# Reading a binder one substitution at a time: an antibody against a bacterial thioesterase domain-containing protein

Target, a bacterial thioesterase domain-containing protein: MSSPLGGRLEYDLQKIVEGWGGERQRPEALIVGFHTQGTLPPLYWCCQGRDELLPLVELMGVERPIYAMRSLSQLVKRPQRDNPALAARYVDEILQLQPEGPYYVGGFSEGGRIAHH

Starting antibody, heavy then light variable domain, each numbered sequentially from its first residue: VH: EVQLVQSGAEVKKPGESLKISCKGSGYRFDFFSIGWVRQMPGKGLEWMGVIDPEDSYIRYSPSFQGQVTISADKSISTAYLQWSSLKASDTAMYYCAREDDIDPPELDTEDIEVWGKGTTVTVSS VL: QSVLTQPPSASGTPGQRVTISCSGSSSNIGSNYVYWYQQLPGTAPKLFIYRNNQRPSGVPDRFSGSKSGTSASLAISGLRSEDEADYYCAAWDSSLDVSVFGTGTKVTVL

Computed backbone of the complex, before any changes:
């Protein structure tokens, strides 16, 4: 994880997650929160878009916070170039939201990388 | 307005060096790659290679590897194509084009691909 | 160099439909978006189709693109004299890490 996230990729990811709704900790955050006042342990979800995300948020109810982030699926030409930097950025944002575990992580491919922590 | 402005036509002799330029304006130059395309007289389009100005990543088509040098100076939003020793077979039109490494289906990409008008290079003995 | 295969020419009379094929492989057309360019004589190529079947603003809706497997097609319905040009398909090749152009098709309006 030596390289920072590319400027264009960061810009597009910010625009994509802005379209999902939810709460961002900072304007530049790539993780967005739903039901963040819930008292159950939060779920961190890496997904391909709103169509997958919004049914999950509704299903899980208002008691469980959901923190959602975009996978690289169908997004870039060279995913191996961007995967390490994106995973590192998501880990950094998760640690700012929840400094210590346990962490409840789900979703496709990127979820496995995050679960190591 | 997004534009790529290429340097003017060149008439050269075999063995001479040449560096032609492609200046981008109206957009974040470091957000997009610049590709180079050759078109020999009466022939089709040939992709030569690409540079990402953000980190100077360069990829050449195998047919052009070692034949040309692609570079960029992002401080002046300019990409370059360079020959150390021109050949008559280098006579062609050379286009630069803005390339997109990221194409998210969620976003409307109204930033369409942009081409320069081309630089004619004539190498005659 | 790897290329996408197009017929060298296609023709029609005004008002007809013309289609142009573009044949590639699993590592380019089969895996990645197809783009189409129009090149009028003496000018730079202009993007006419992106993401297989999308038109930029200003491109007439009589131009349409499609993709199936490792092949793509550009259709021009209601052919007009100003459509006489060269047309190129293009796609990224994931295996070779290069962009590839089609061989080009000259469209003639009879």
């Amino acid at each position: 994880m030596s390289s920072p996230l590319g400027g264009r990729l960061e810009y597009d990811l910010q625009k994509i997650v802005e379209g999902w709704g939810g709460e961002r900790q900072r304007p530049e955050a790539l993780i967005v929160g739903f039901h963040t006042q819930g008292t159950l342990p939060p779920l961190y979800w890496c997904c391909q878009g709103r169509d997958e995300l919004l049914p999950l948020v509704e299903l899980m109810g208002v008691e469980r916070p959901i923190y959602a982030m975009r996978s690289l699926s169908q997004l870039v030409k060279r995913p191996q170039r961007d995967n390490p930097a994106l995973a590192a950025r998501y880990v950094d944002e998760i640690l700012q939201l929840q400094p210590e575990g346990p962490y409840y992580v789900g979703g496709f491919s990127e979820g496995g990388r995050i679960a190591h922590h | 307005e997004v534009q790529l402005v290429q340097s003017g036509a060149e008439v050269k002799k075999p063995g001479e060096s040449l560096k032609i330029s492609c200046k981008g304006s109206g957009y974040r130059f470091d957000f997009f790659s610049i590709g180079w395309v050759r078109q020999m007289p009466g022939k089709g389009l040939e992709w030569m290679g690409v540079i990402d100005p953000e980190d100077s990543y360069i990829r050449y088509s195998p047919s052009f590897q070692g034949q040309v040098t692609i570079s960029a100076d992002k401080s002046i939003s300019t990409a370059y194509l360079q020959w150390s020793s021109l050949k008559a077979s280098d006579t062609a039109m050379y286009y630069c084009a803005r390339e997109d490494d990221i194409d998210p289906p969620e976003l409307d990409t109204e930033d369409i691909e942009v081409w320069g008008k081309g630089t004619t290079v004539t190498v005659s003995s | 160099q790897s290329v996408l295969t197009q017929p060298p020419s296609a023709s029609g009379t005004p008002g007809q439909r013309v289609t142009i094929s573009c044949s590639g492989s699993s590592s380019n057309i089969g895996s990645n978006y197809v783009y189409w360019y129009q090149q009028l004589p003496g000018t730079a190529p202009k993007l006419f189709i992106y993401r297989n079947n999308q038109r930029p603003s200003g491109v007439p809706d009589r131009f349409s693109g499609s993709k199936s497997g490792t092949s793509a097609s550009l259709a021009i319905s209601g052919l007009r004299s100003e459509d006489e040009a060269d047309y190129y398909c293009a796609a990224w090749d994931s295996s070779l890490d290069v962009s590839v152009f089609g061989t080009g098709t000259k469209v003639t309006v009879l």

Every structure and binding outcome described here is a computed prediction, not a measurement, and would need experiments to confirm it.

## Heavy Phe32 to Trp with heavy Tyr57 to Asp

This double mutant changes the first and second heavy CDR loops, and the pair is predicted to be tolerated: predicted affinity stays level with the incumbent, here the starting antibody. Heavy Phe32 packs on the target's Arg8, and Trp32 does the same. Heavy Tyr57 packs on the target's Arg78 and Arg81, while Asp57 forms salt bridges with both. Elsewhere, heavy Asp101 loses its salt bridge with Arg78. A likely reading is that an acid can replace an aromatic ring here because its charge suits the two arginines. The incumbent stays as it was.

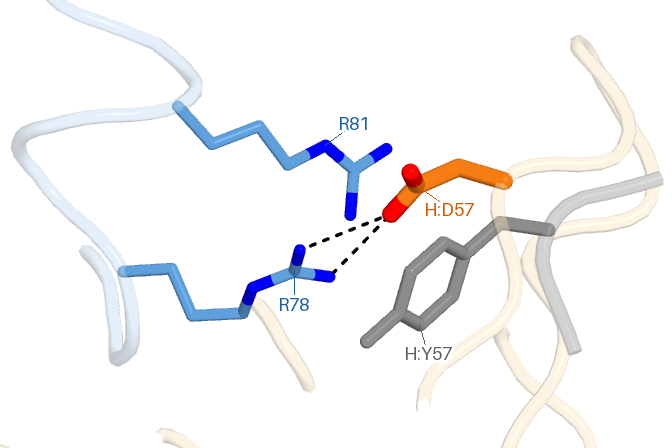
Heavy Tyr57 to Asp beside the target's Arg78 and Arg81, with the old side chain in gray, the new one in orange and target residues in blue. These views use one predicted model apiece and draw its polar contacts as dashes; the description keeps to bonds found in a majority of the models.

## Heavy Asp101 to Glu

In the third heavy CDR loop, this substitution leaves predicted affinity essentially unchanged. Asp101 makes a backbone-to-backbone hydrogen bond with the target's Lys77 and a salt bridge with its Arg78. Glu101 keeps both. The two side chains carry the same negative charge and differ by one methylene in length, so the small effect is unsurprising. Asp101 remains in the incumbent.

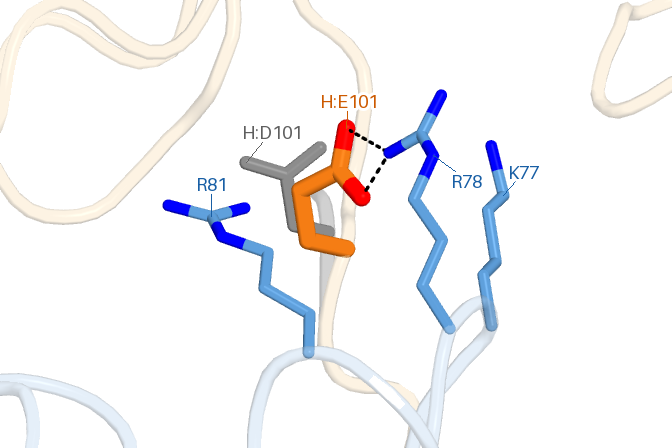
Heavy Asp101 to Glu, shown with the target's Lys77, Arg78 and Arg81.

## Heavy Asp103 to Asn

Two residues further along the same loop, the Asn103 mutant is also predicted to be tolerated, with no real change in affinity. Asp103 meets the target's Leu75 through a backbone-to-backbone hydrogen bond, and Asn103 retains it. Because the modelled contact uses the backbone, losing the side chain's charge probably matters little in this setting. The incumbent keeps Asp103.

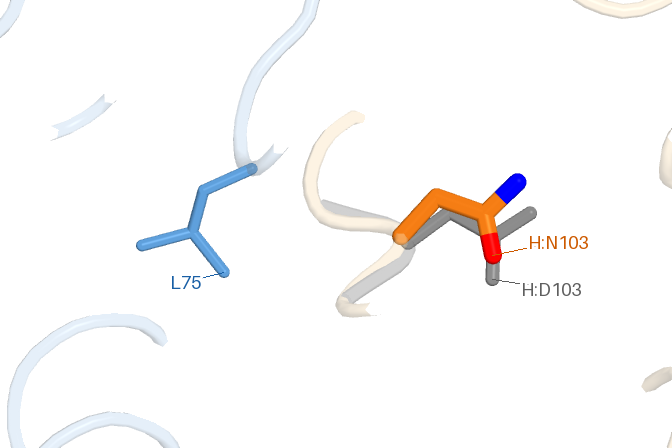
Heavy Asp103 to Asn next to the target's Leu75.

## Heavy Pro104 to Thr with light Ser99 to His

This mutant pairs a substitution in the third heavy CDR loop with one in the third light CDR loop, and its predicted affinity roughly matches the incumbent's. Heavy Pro104 packs on the target's Asp12 and Leu75; Thr104 keeps only Leu75. Neither Ser99 nor His99 on the light chain has a steady contact with the target. Nearby, heavy Ile102 gains packing on Leu75 but loses its backbone hydrogen bond to Arg8, and heavy Leu107 no longer packs on Lys15. Since Pro104 and Thr104 are both small, they may fill this spot about equally well. Neither substitution is carried forward.

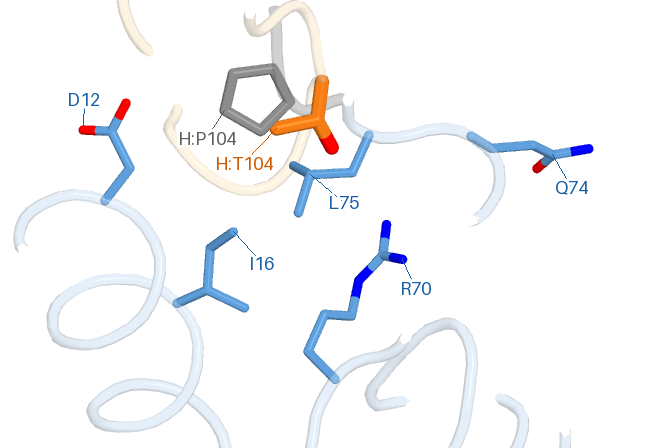
Heavy Pro104 to Thr, with the target's Asp12, Ile16, Arg70, Gln74 and Leu75.

## Heavy Leu107 to Asn

Late in the third heavy CDR loop, this substitution is predicted to be damaging. In the incumbent, Leu107 packs on the target's Asp12, Lys15 and Ile16. With Asn107, the model can't settle on a reliable arrangement of the complex, so no replacement contacts can be read from it. The probable cause is polarity: Asn offers little to a greasy neighbor such as Ile16. Leu107 stays.

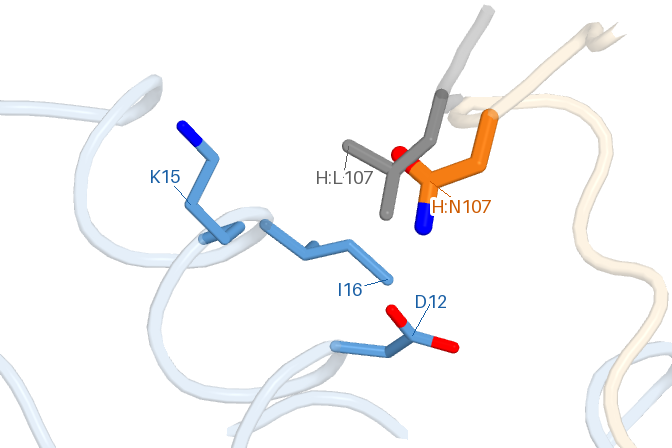
Heavy Leu107 to Asn at the target's Asp12, Lys15 and Ile16.

## Heavy Ile102 to Glu with heavy Leu107 to Ile

Both changes fall in the third heavy CDR loop, and together they are tolerated, with predicted affinity about the same. Heavy Ile102 packs on the target's Arg8 and Leu9, with a backbone hydrogen bond to Arg8. Glu102 gives up that packing and makes a backbone hydrogen bond to Lys77. Ile107 keeps packing on Asp12 but loses Lys15 and Ile16.

The surroundings also rearrange. Heavy Asp52 and Asp55 gain salt bridges with Arg78, and Asp103 replaces Asp100 as the partner of Arg8. In exchange, Tyr57 loses its packing on Arg81 and Asp101 its backbone hydrogen bond with Lys77. The new charge pairs may offset the lost packing, but the two substitutions can't be judged separately. The incumbent is unchanged.

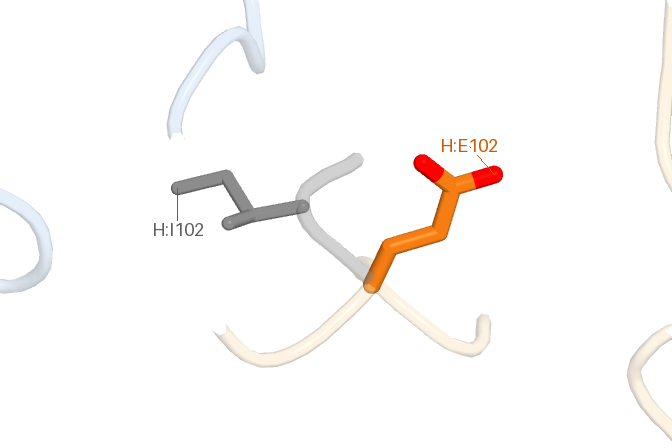
Heavy Ile102 to Glu, with the old binder laid onto the new pose and no target residue close enough to be drawn.

## Heavy Phe31 to Tyr with heavy Tyr57 to His

This pair, in the first and second heavy CDR loops, is predicted to be damaging. Heavy Phe31 packs on the target's Gly7, Arg8 and Tyr11; Tyr31 retains the first two but not Tyr11. Heavy Tyr57 packs on Arg78 and Arg81, whereas His57 has only a marginal contact with Arg81. The backbone hydrogen bond from heavy Ile102 to Arg8 disappears, as does the salt bridge between light Asp97 and Arg78. The decrease fits this general loss of contact, though the blame can't be divided between the two changes. Both are dropped.

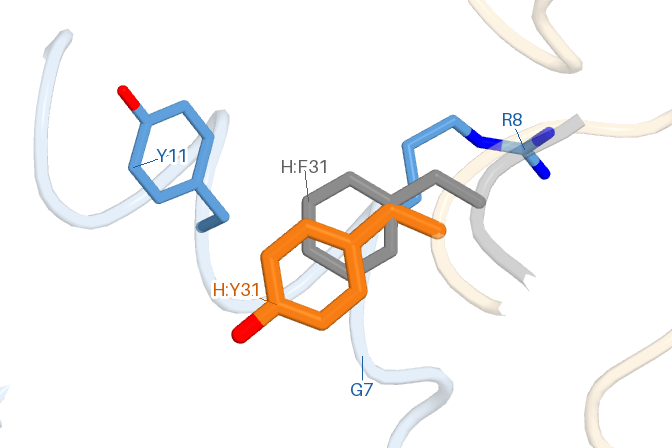
Heavy Phe31 to Tyr beside the target's Gly7, Arg8 and Tyr11.

## Heavy Thr109 to Tyr

Near the end of the third heavy CDR loop, this substitution is predicted to be advantageous, and the Tyr109 mutant becomes the new incumbent. Thr109 has no steady contact with the target. Tyr109 packs on the target's Arg8 and Asp12 and hydrogen-bonds to Asp12.

Other contacts trade places. Heavy Asp52 exchanges its salt bridge with Arg81 for ones with Lys77 and Arg78, and heavy Glu54 picks up Arg81. Heavy Tyr57 no longer packs on Arg81, and Asp101 loses its backbone hydrogen bond with Lys77. The simplest inference is that a large side chain with both a ring and a hydroxyl makes use of a position that was idle.

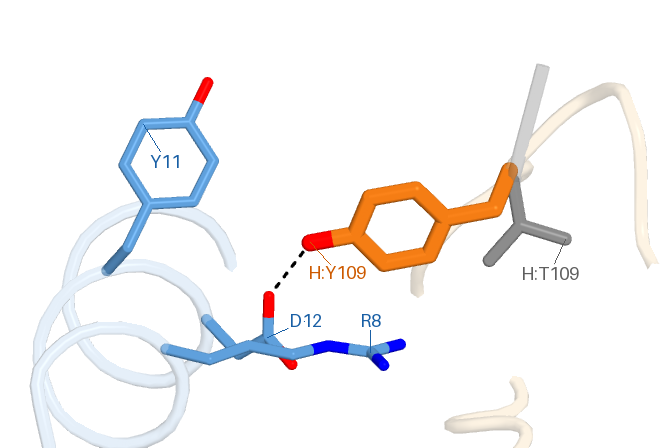
Heavy Thr109 to Tyr, with the target's Arg8, Tyr11 and Asp12.

## Heavy Phe31 to Trp

Made on the Tyr109 incumbent, this mutant has lower predicted affinity. Trp31, in the first heavy CDR loop, packs on the same three target residues as Phe31: Gly7, Arg8 and Tyr11. The only contact lost elsewhere is the packing of heavy Ile102 on Val76. That is thin evidence, and the contacts don't really explain the decrease. Phe31 is kept.

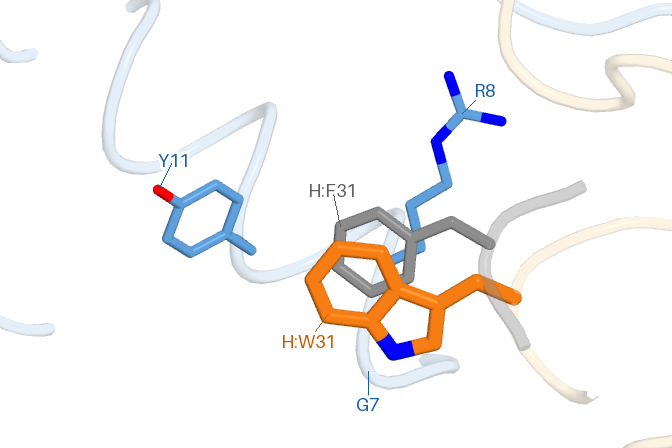
Heavy Phe31 to Trp at the target's Gly7, Arg8 and Tyr11.

## Heavy Phe31 to Trp with heavy Pro104 to Phe

With both substitutions on the Tyr109 incumbent, predicted affinity increases by a large margin, and the double mutant takes over as incumbent. Trp31 again packs on the target's Gly7, Arg8 and Tyr11. The striking change is at 104: Pro104 packs only on Leu75, while Phe104 reaches Leu9, Asp12, Leu13, Ile16, Arg70, Leu72 and Leu75.

Heavy Asp52 trades Lys77 for Arg81, and heavy Asp100 and Asp101 gain backbone hydrogen bonds with Lys77. Heavy Glu54 loses its contacts with Gly6 and Gly7. Because Trp31 alone lowers predicted affinity, the gain points to Phe104, whose big nonpolar ring suits a largely hydrophobic patch. Phe104 without Trp31 remains untested.

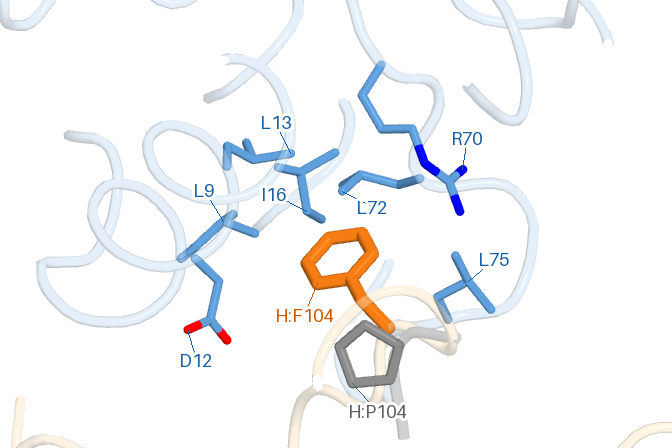
Heavy Pro104 to Phe among the target's Leu9, Asp12, Leu13, Ile16, Arg70, Leu72 and Leu75.

## Heavy Phe104 to Leu

This substitution is predicted to be severely damaging. Of the seven target residues that Phe104 packs on, Leu104 holds only Ile16 and Leu75. Heavy Trp31 also loses Gly7, while Glu54 regains a side-chain hydrogen bond to the backbone of Gly7. Leucine is hydrophobic too, so the likely shortfall is its size and lack of an aromatic ring. The incumbent keeps Phe104.

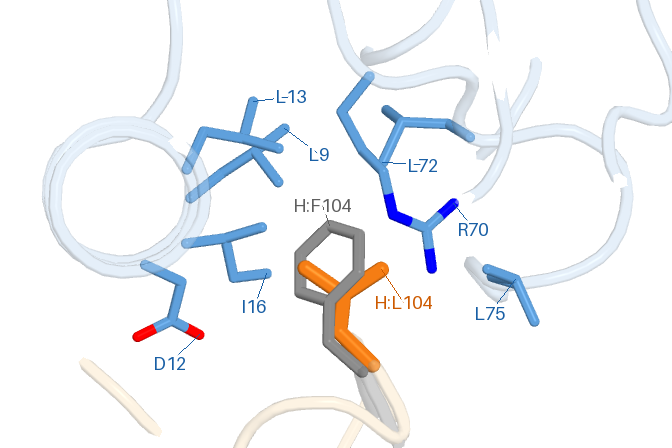
Heavy Phe104 to Leu, with the target's Leu9, Asp12, Leu13, Ile16, Arg70, Leu72 and Leu75.

## Heavy Glu99 to Asp

At the start of the third heavy CDR loop, this mutant shows a decrease in predicted affinity. Glu99 forms a salt bridge with the target's Lys77, and so does Asp99. Charge is conserved and no contact is listed as lost, so the contacts leave the result unexplained; the shorter side chain may simply be a poorer fit. Glu99 stays.

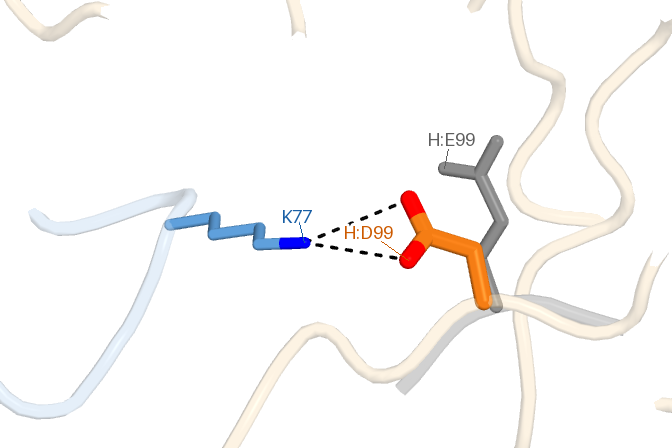
Heavy Glu99 to Asp facing the target's Lys77.

## Heavy Asp52 to Phe

In the second heavy CDR loop, this substitution is predicted to be advantageous, and Phe52 is carried forward. Asp52 has salt bridges with the target's Arg78 and Arg81. Phe52 gives those up and packs on Lys77 and Arg78 instead. Heavy Glu54 regains its contacts with Gly6 and Gly7, and Asp100 swaps its salt bridge with Arg8 for packing on Leu75. Heavy Asp101 loses a backbone hydrogen bond with Lys77, and Ile102 its packing on Val76.

Replacing an acid among basic residues looks risky, but heavy Asp55 still pairs with both arginines. A plausible inference is that this leaves position 52 free to pack an aromatic ring against the long basic side chains.

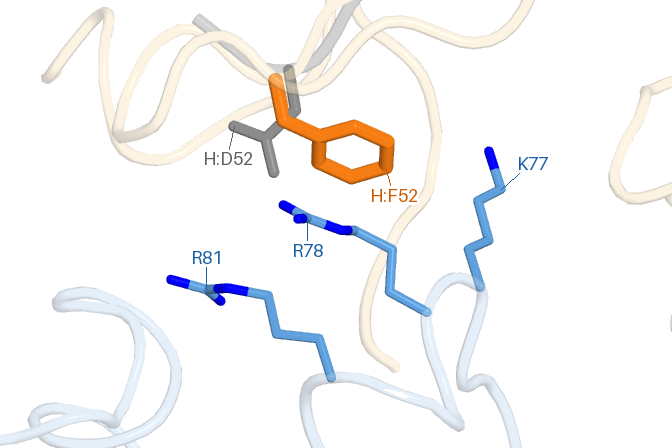
Heavy Asp52 to Phe near the target's Lys77, Arg78 and Arg81.

## Heavy Asp55 to His

A few residues along the same loop, this substitution is predicted to be highly damaging. Asp55 holds salt bridges with the target's Arg78 and Arg81. His55 loses both, hydrogen-bonding instead to the backbone of Ser3 and packing on Pro4.

There are compensations: heavy Phe52 and Tyr57 gain packing on Arg81, and Asp100 recovers its salt bridge with Arg8. But Asp100 loses its contacts with Leu75 and Lys77, and Asp101 its salt bridge with Lys77. The probable reason for the large decrease is that histidine can't supply the negative charge that two arginines favor. Asp55 remains.

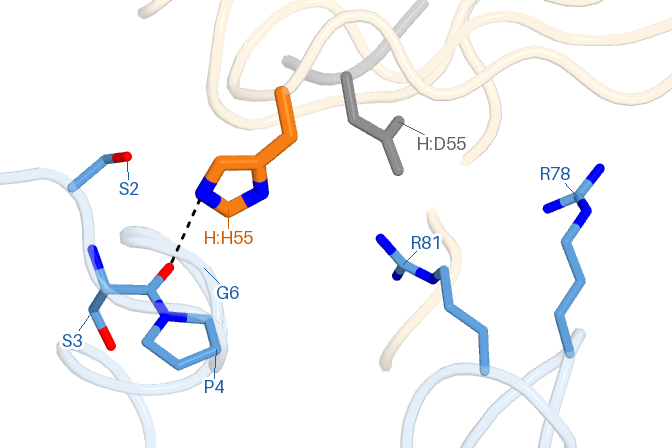
Heavy Asp55 to His, with the target's Ser2, Ser3, Pro4, Gly6, Arg78 and Arg81.

## Heavy Ile102 to Val

In the third heavy CDR loop, this modest trim is predicted to be damaging. Ile102 packs on the target's Arg8 and Leu9; Val102 reaches only Arg8. Heavy Tyr109 also stops packing on Asp12. Valine is one methylene smaller, which probably accounts for the lost contact with Leu9. The incumbent keeps Ile102.

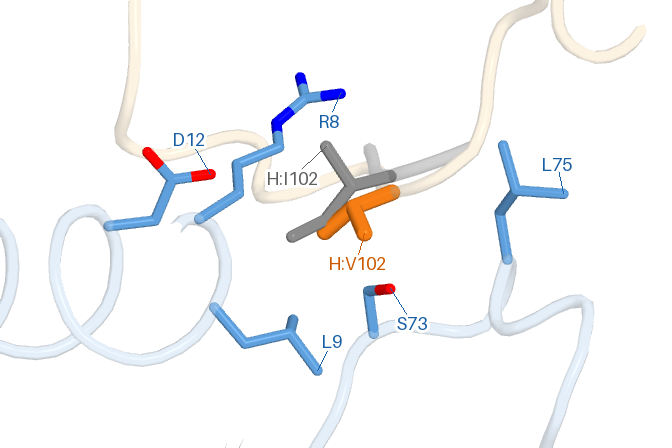
Heavy Ile102 to Val, with the target's Arg8, Leu9, Asp12, Ser73 and Leu75.

## Heavy Asp55 to Leu with light Trp92 to Ser

This mutant joins a change in the second heavy CDR loop to one in the third light CDR loop, and its predicted affinity decreases. Leu55 replaces the salt bridges to the target's Arg78 and Arg81 with packing on Pro4 and Arg81. Light Trp92 has only a slight contact with Lys77, while Ser92 packs on it and hydrogen-bonds to its backbone.

The whole binder shifts in the model. Heavy Ser33 gains a hydrogen bond to Arg81, Phe52 and Tyr57 move their packing from Arg78 to Arg81, and Glu99 loses its salt bridge with Lys77. Loss of the negative charge at 55 is a reasonable suspect, but the pair doesn't isolate it. Neither substitution is kept.

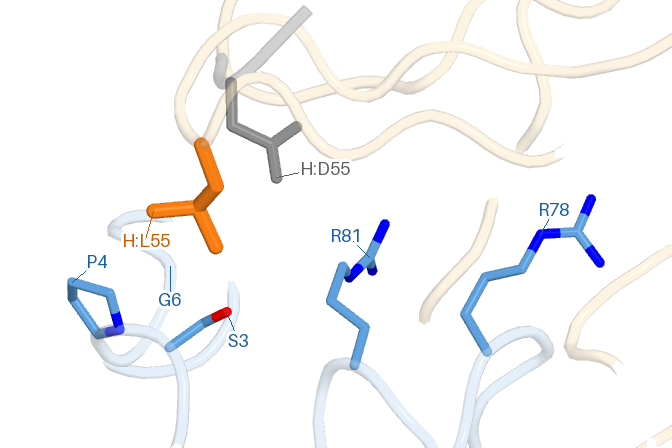
Heavy Asp55 to Leu, with the target's Ser3, Pro4, Gly6, Arg78 and Arg81.

## The final design

The overall best is the incumbent carrying four heavy-chain substitutions: Phe31 to Trp, Asp52 to Phe, Pro104 to Phe and Thr109 to Tyr. Its predicted affinity is far higher than the starting antibody's, and its light chain is unchanged.

Final antibody, heavy then light variable domain: VH: EVQLVQSGAEVKKPGESLKISCKGSGYRFDWFSIGWVRQMPGKGLEWMGVIFPEDSYIRYSPSFQGQVTISADKSISTAYLQWSSLKASDTAMYYCAREDDIDFPELDYEDIEVWGKGTTVTVSS VL: QSVLTQPPSASGTPGQRVTISCSGSSSNIGSNYVYWYQQLPGTAPKLFIYRNNQRPSGVPDRFSGSKSGTSASLAISGLRSEDEADYYCAAWDSSLDVSVFGTGTKVTVL

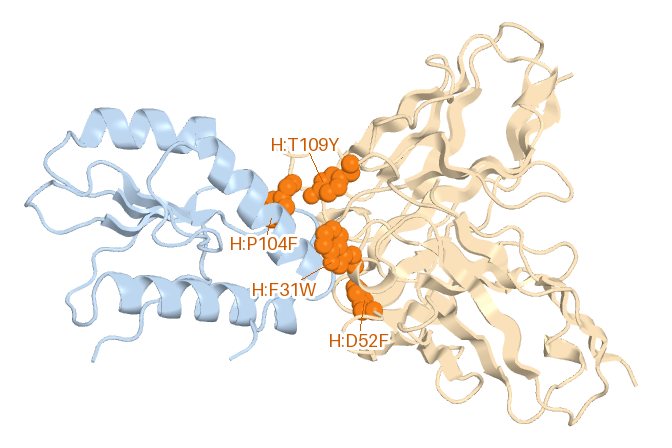
The whole final complex, with the target in pale blue, the binder in pale orange and the side chains that differ from the start as orange spheres.

## What this target wants from a binder

The predictions favor a large aromatic side chain at heavy 104, over the patch formed by the target's Leu9, Leu13, Ile16, Leu72 and Leu75. Phe is strongly preferred to Leu there. Around it, heavy 102 and 107 favor hydrophobic side chains: Val at 102 and Asn at 107 are each damaging alone. Glu102 with Ile107 is tolerated, but only as a pair and in the starting antibody. At 109, Tyr is favored for its contacts with Asp12.

The basic stretch of Lys77, Arg78 and Arg81 calls for acids in particular places. Heavy Asp55 matters most: His is highly damaging, and Leu is damaging in a pair. Heavy 99 prefers Glu to Asp, while 101 accepts either in the starting antibody. Not every position there needs charge, since Phe beats Asp at 52 while Asp55 remains.

Some positions stay uncertain. At heavy 31, Trp is damaging beside Pro104 yet present in the best design beside Phe104, where reverting it is untested. At heavy 57, Asp is tolerated and His appears in a damaging mutant, each alongside another change. The light-chain substitutions were never tested alone.

The things to avoid, on these predictions, are shrinking the side chains at 102 and 104, placing a polar amide at 107, and removing the negative charge at 55.